# Tuning a minibinder against an Rrf2 family regulator

The target is a bacterial Rrf2 family transcriptional regulator.

Target sequence: MLTKTTETGIAALIYLALQKNPAPVSPRRIAVTLEVSPTYLAKISHMLVKAGILRSHRGALGGVSLGRAPEEITLLEIVAACQGQVLGSYCRDLEVLEGVCAFHRAMKEIHDSTVKILSRWSLAALIARPGPLSPEAEKTCKMRVVSRKLIIEAATPGSAK

Starting binder: QSIEEDMREERALLARVQKFPRYQALSKRLKKELDEDFAYYFFKIKDGEMTEEEVISDIEEAA

Predicted starting complex, target first:
């Protein structure tokens, strides 16, 4: 199960990967776009910088940018940076198989499968369709903040879209 | 820790930085910039990656 912190981190990374200009973006600016507190986004950004997923830049025009190409950033890395554990702390050591209960074996199977799936998905794959394509899909997708932002921008007076 | 505790600590640290003579010497624009982006610097200071004085220096540099 992905935490809210991880989901917010994924949304922030998608936002950054879609920027036409590779210049750094302040965490405060990202927070406004994603409608979360600046402190919360700054904390997430800091965790992602420590993991090498983001790079921080000094100066008044500084902020964060992607530290690696989107195809080099996996969902597994993002999960590890933001929450550490893929499925939480169901069992202490899922590599121990001798004499363990059936629940432990079931959890290991789920964990191993989840890790494999998260390792196959990259940020590059996510940005191929970063948000829902229709109002109907928006009701389902967790990334609807991105879609809502785009809808609001299209409704802005004077918009030439 | 909780985001409320982080926000409280952030405000306290910003208030302390605002009393520094070097902060008081900043232009109105640079003060605003430091204040508005302080959350970004707060976690760096908390983690030992920057000092309060280094944050002011970072803002003073226009590059």
């Amino acid at each position: 199960m992905l935490t809210k912190t991880t989901e917010t981190g994924i949304a922030a990374l998608i936002y950054l990967a879609l920027q036409k200009n590779p210049a750094p973006v302040s965490p405060r600016r990202i927070a406004v776009t994603l409608e979360v507190s600046p402190t919360y986004l700054a904390k997430i950004s800091h965790m992602l910088v420590k993991a090498g997923i983001l790079r921080s830049h000094r100066g008044a025009l500084g902020g964060v940018s992607l530290g690696r190409a989107p195809e080099e950033i996996t969902l597994l890395e993002i999960v590890a940076a933001c929450q550490g554990q893929v499925l939480g702390s169901y069992c202490r050591d899922l590599e121990v198989l001798e004499g363990v209960c059936a629940f432990h074996r079931a959890m290991k199977e789920i964990h191993d499968s989840t890790v494999k799936i998260l390792s196959r998905w990259s940020l590059a794959a996510l940005i191929a369709r970063p948000g829902p394509l229709s109002p109907e899909a928006e009701k389902t997708c967790k990334m609807r903040v991105v879609s809502r932002k785009l809808i609001i921008e299209a409704a802005t007076p004077g918009s030439a879209k | 820790q909780s985001i409320e505790e982080d926000m409280r600590e952030e405000r306290a640290l910003l208030a302390r930085v605002q009393k520094f003579p070097r902060y008081q010497a900043l232009s109105k624009r640079l003060k605003k910039e430091l204040d508005e982006d302080f959350a970004y610097y707060f976690f760096k200071i908390k983690d030992g990656e920057m000092t309060e004085e280094e944050v002011i220096s970072d803002i003073e540099e226009a590059a």

Every structure and every effect on binding here comes from computation, not experiment.

## Round 1: Y41M + F43A

Would the binder be predicted to bind better or worse after Y41M + F43A? Far worse, apparently, and the model cannot place it reliably. In helix 3 of the binder, Y41 only grazes target G59, but F43 rests against target T39, A42, K43 and H46. Losing that ring is the likelier cause, though the swaps come together. The starting design remains the parent, the best so far.

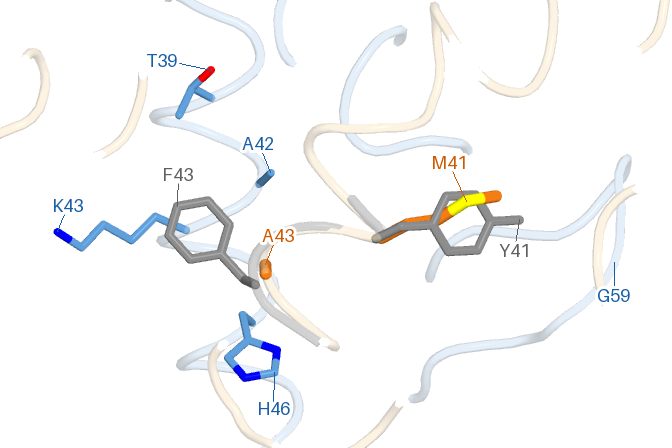
F43A and Y41M overlaid on the parent's pose near target T39, A42, K43, H46 and G59, with old side chains gray, new ones orange and target residues blue. Here and below, any dashes link polar atoms that lie close in one sampled model; the text goes by what most predictions agree on, which may be fewer bonds.

## Round 2: E10L + E61A

True or false: E10L + E61A should outperform the parent. False, it is predicted to underperform badly, with no dependable pose. Leucine cannot keep the hydrogen bond from E10, in binder helix 1, to target T39. Binder E61, in helix 4, hardly meets the target, but neither swap can be blamed alone.

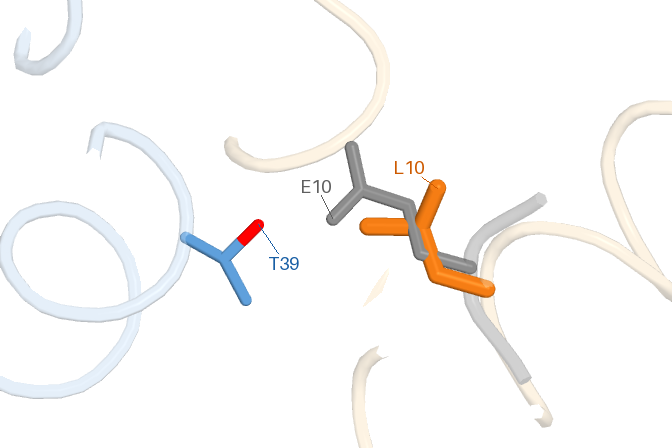
E10L beside target T39.

## Round 3: E10F + D47N

Is predicted binding diminished by E10F + D47N? Yes, greatly, and the pose is uncertain. Binder D47 hydrogen-bonds to target H46 and forms a salt bridge with target K50, which neutral asparagine cannot do. Phenylalanine also removes the hydrogen bond to target T39, so either swap could be responsible.

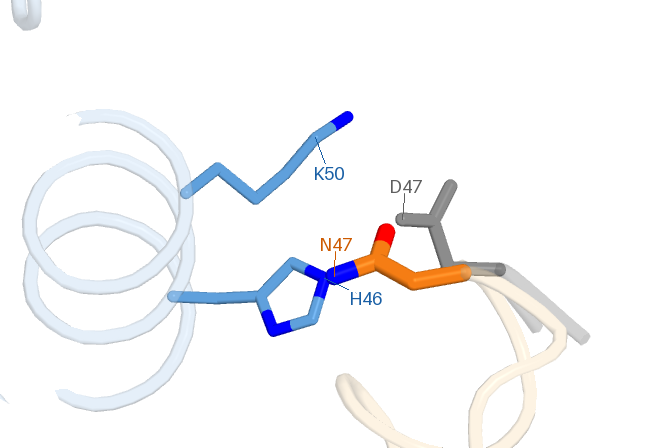
D47N overlaid on the parent's pose, with target H46 and K50.

## Round 4: E36D

Is modelled binding better after E36D, or not? Not better; about the same. The shorter acid in binder helix 3 still leans on target R28 but loses a backbone hydrogen bond to it, which seems dispensable. The parent stays.

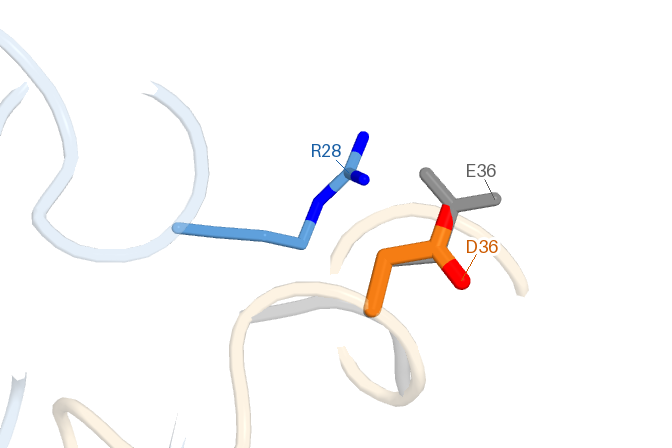
E36D beside target R28.

## Round 5: Y41S

Would Y41S make predicted binding better or worse? Neither, it should be similar. Serine gives up a faint contact with target G59. Meanwhile, binder Y40 trades its backbone partners, target H57 and G63, for packing against A42, S45 and H46. The ring at 41 appears unnecessary, and the parent stays.

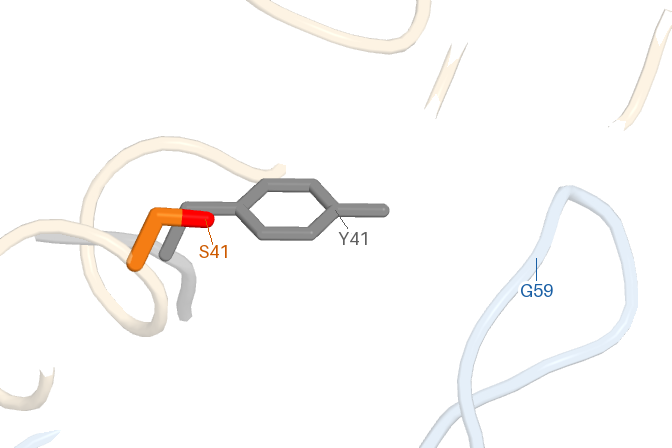
Y41S near target G59.

## Round 6: F43L + E49F

True or false: F43L + E49F is expected to beat the parent. False, it falls far behind and cannot be docked with confidence. Leucine may cover the target's T39 to H46 stretch less well than a ring does. However, binder loop residue E49 also loses its charge near target K50 and R58, so the cause is unresolved.

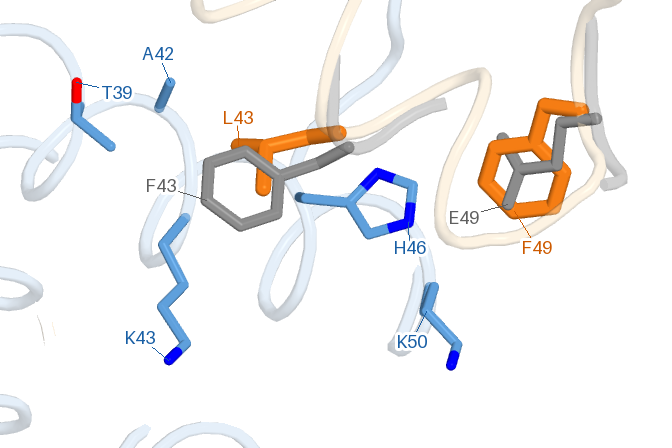
E49F and F43L overlaid on the parent's pose, with target T39, A42, K43, H46 and K50.

## Round 7: M7L

Is computed binding diminished in the M7L variant? Yes, diminished. M7, in binder helix 1, lies against target T39, while leucine only brushes it. Methionine's longer, unbranched chain probably bridges the gap better, and it is kept.

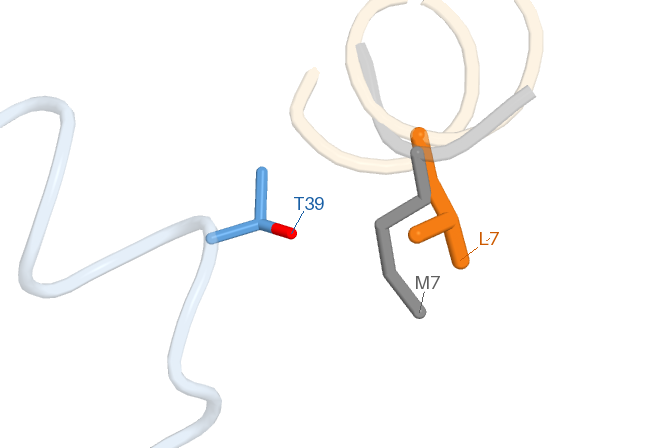
M7L beside target T39.

## Round 8: K44L

Is predicted binding better after K44L, or not? Not better; essentially unchanged. Binder K44 hydrogen-bonds to target S56, whereas leucine makes only a glancing contact with target H46. That bond seems to add little here, and the parent stays.

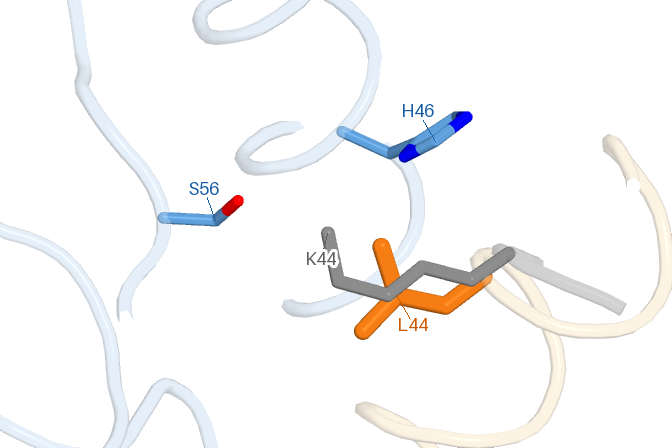
K44L with target H46 and S56.

## Round 9: Y40L + E49D

Would the modelled binder do better or worse with Y40L + E49D? Neither, it should be similar. Binder Y40 touches target P27, S56 and G63 and hydrogen-bonds to the backbone of H57 and G63. Leucine exchanges all this for contact with target H46. Binder D49 gains a salt bridge to target K50, which may compensate. Neither swap is kept.

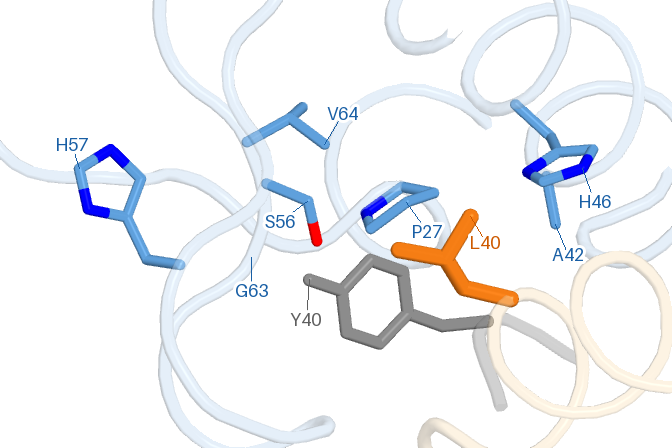
Y40L among target P27, A42, H46, S56, H57, G63 and V64.

## Round 10: D37E

True or false: D37E should outperform the parent. True, it is predicted to bind better. D37, in binder helix 3, scarcely reaches target S26 and R28. Glutamate, one carbon longer, lies along R28 and forms a salt bridge with it, apparently outweighing binder E36's lost backbone bond to that arginine. This variant becomes the parent.

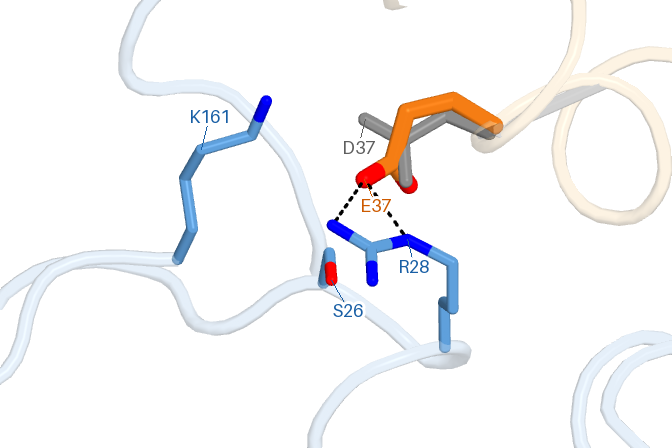
D37E with target S26, R28 and K161.

## Round 11: I3F + K44L

Is predicted binding diminished by I3F + K44L? Yes, diminished. Binder position 3 touches target T39 and Y40 with either side chain, while L44 again loses the bond to target S56. K44L was neutral in an earlier parent, which casts suspicion on the bulky phenylalanine, though the contacts show no clear fault. Both swaps are dropped.

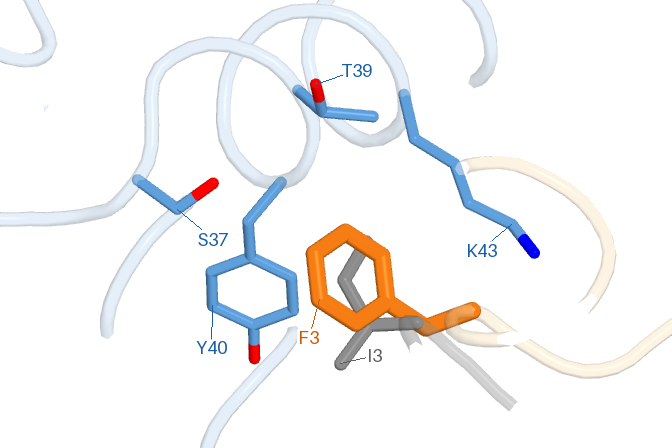
I3F with target S37, T39, Y40 and K43.

## Round 12: E33L + Y40W

Is computed binding better after E33L + Y40W, or not? Better, yes. Tryptophan gives up tyrosine's hydrogen bonds to the target backbone but spreads across target P27, A42, S45, H46 and V64, a partly nonpolar surface that suits a broad ring. Binder L33 also settles against target A60, which E33 hardly reached. Either may help, and both enter the parent.

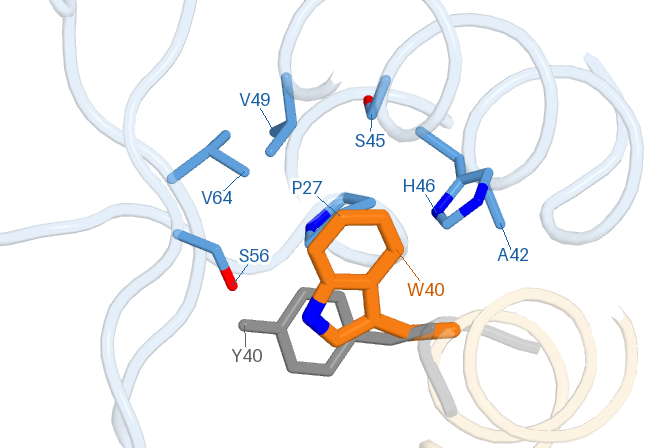
Y40W among target P27, A42, S45, H46, V49, S56 and V64.

## Round 13: E36D

Would E36D make this parent's predicted binding better or worse? Neither, it should again be similar. Both acids rest against target R28, so length seems unimportant here. The binder keeps E36.

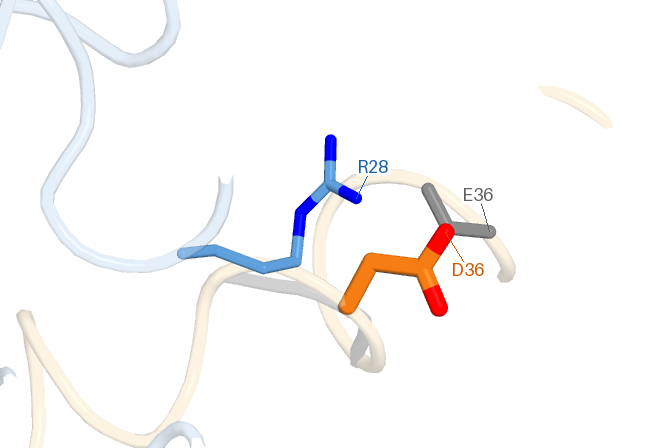
E36D next to target R28.

## Round 14: Q1M + E37D

True or false: Q1M + E37D is expected to beat the parent. False, it underperforms by a wide margin. Binder residue 1 keeps its backbone hydrogen bond to target K43. Binder D37 forms a salt bridge with target R28 but loses glutamate's packing there and its hydrogen bond to target S26. Shorter reach fits round 10, although Q1M may contribute. The parent stays.

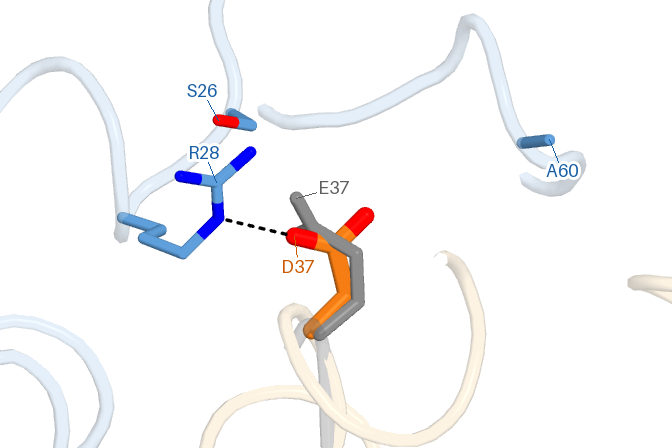
E37D with target S26, R28 and A60.

## Round 15: L13V + Y41P

Is modelled binding diminished by L13V + Y41P? No; it is enhanced. Binder position 13 has no lasting target contact either way. Proline replaces Y41's hydrogen bond to the backbone of target A60 with packing against that residue. Binder K44 now bonds to the backbone of target H57 and G59, and binder E37 reaches target L61, though binder L33 leaves A60. A closer fit to this target loop may explain the gain. Both swaps are carried forward, with credit shared.

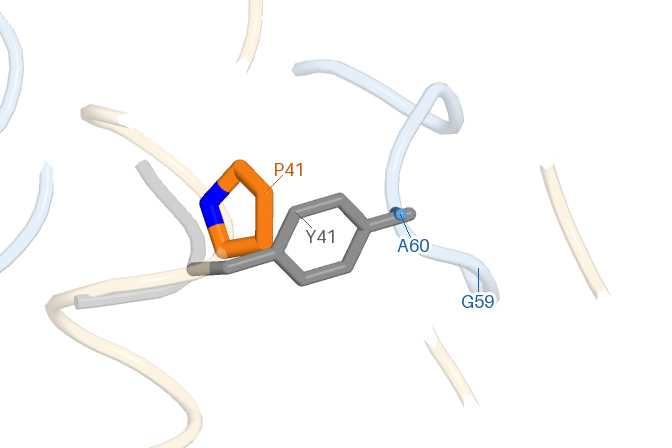
Y41P beside target G59 and A60.

## Round 16: E10N

Is predicted binding better after E10N, or not? Better, yes. Asparagine still touches target T39 but lacks glutamate's hydrogen bond, so that bond is not essential. The smaller, neutral residue may let binder helix 1 reseat: I3 shifts from target T39 to T5, while D6 and M7 gain packing against target K43 and Y40, respectively. N10 joins the parent.

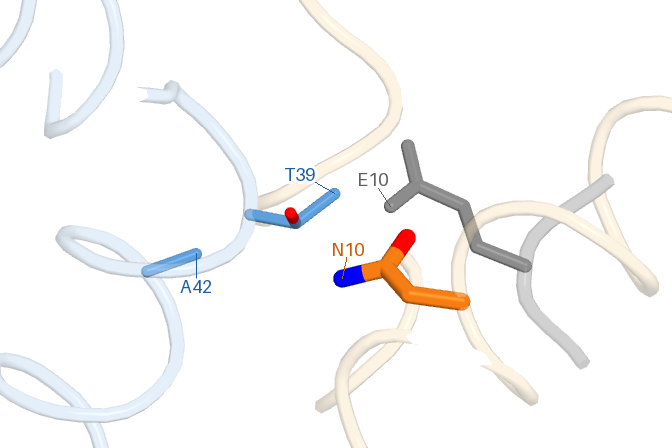
E10N with target T39 and A42.

## Round 17: W40Y

Would the binder be predicted to bind better or worse after W40Y? Far worse, apparently. Tyrosine keeps most of tryptophan's neighbours and bonds to target S56, but loses target V49 and a hydrogen bond to the backbone of G62. Binder helix 1 also sheds several contacts. This single swap suggests that the larger ring matters in this parent, so W40 stays.

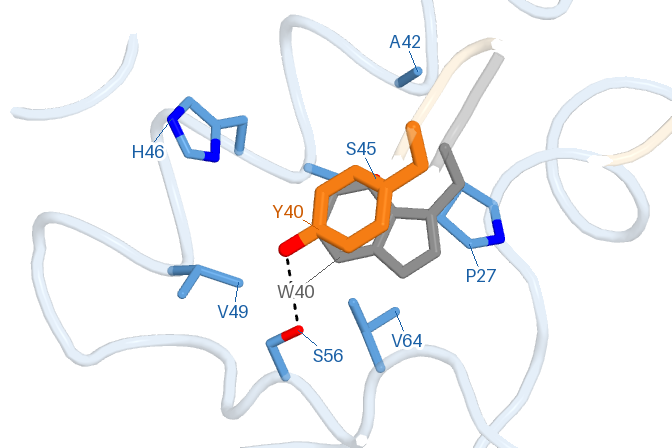
W40Y among target P27, A42, S45, H46, V49, S56 and V64.

## The resulting design

The best design is the round 16 variant, carrying E10N + L13V + E33L + D37E + Y40W + Y41P. It is predicted to bind far better than the start, with a confidently modelled interface.

Final binder: QSIEEDMRENRAVLARVQKFPRYQALSKRLKKLLDEEFAWPFFKIKDGEMTEEEVISDIEEAA

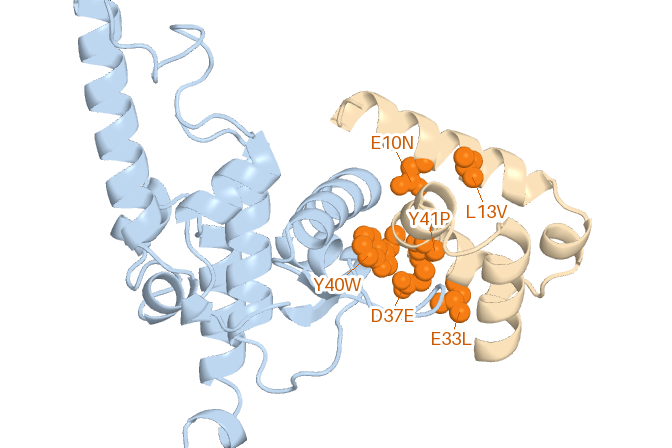
The whole final complex, with the target pale blue, the binder pale orange and side chains that differ from the start as orange spheres.

## What this target wants

The predictions favor a core in binder helix 3: tryptophan at 40, against the target surface from P27 to V49 and V64, and glutamate at 37, long enough to lie along target R28. They also support keeping F43 against target A42, K43 and H46, and D47 paired with target K50, although those positions change only in double swaps.

In binder helix 1, the predictions favor methionine at 7 and the small, neutral asparagine at 10, both against target T39. Proline at 41, adopted together with V13, fits against target A60. Binder position 36 tolerates either acid, and position 44 tolerates leucine in the starting design.

The predictions argue against shrinking binder W40 or E37 and against leucine at 7. With less certainty, since these swaps are paired with others, they discourage a smaller residue at 43, a neutral one at 47, large hydrophobic residues at 10 and phenylalanine at 3.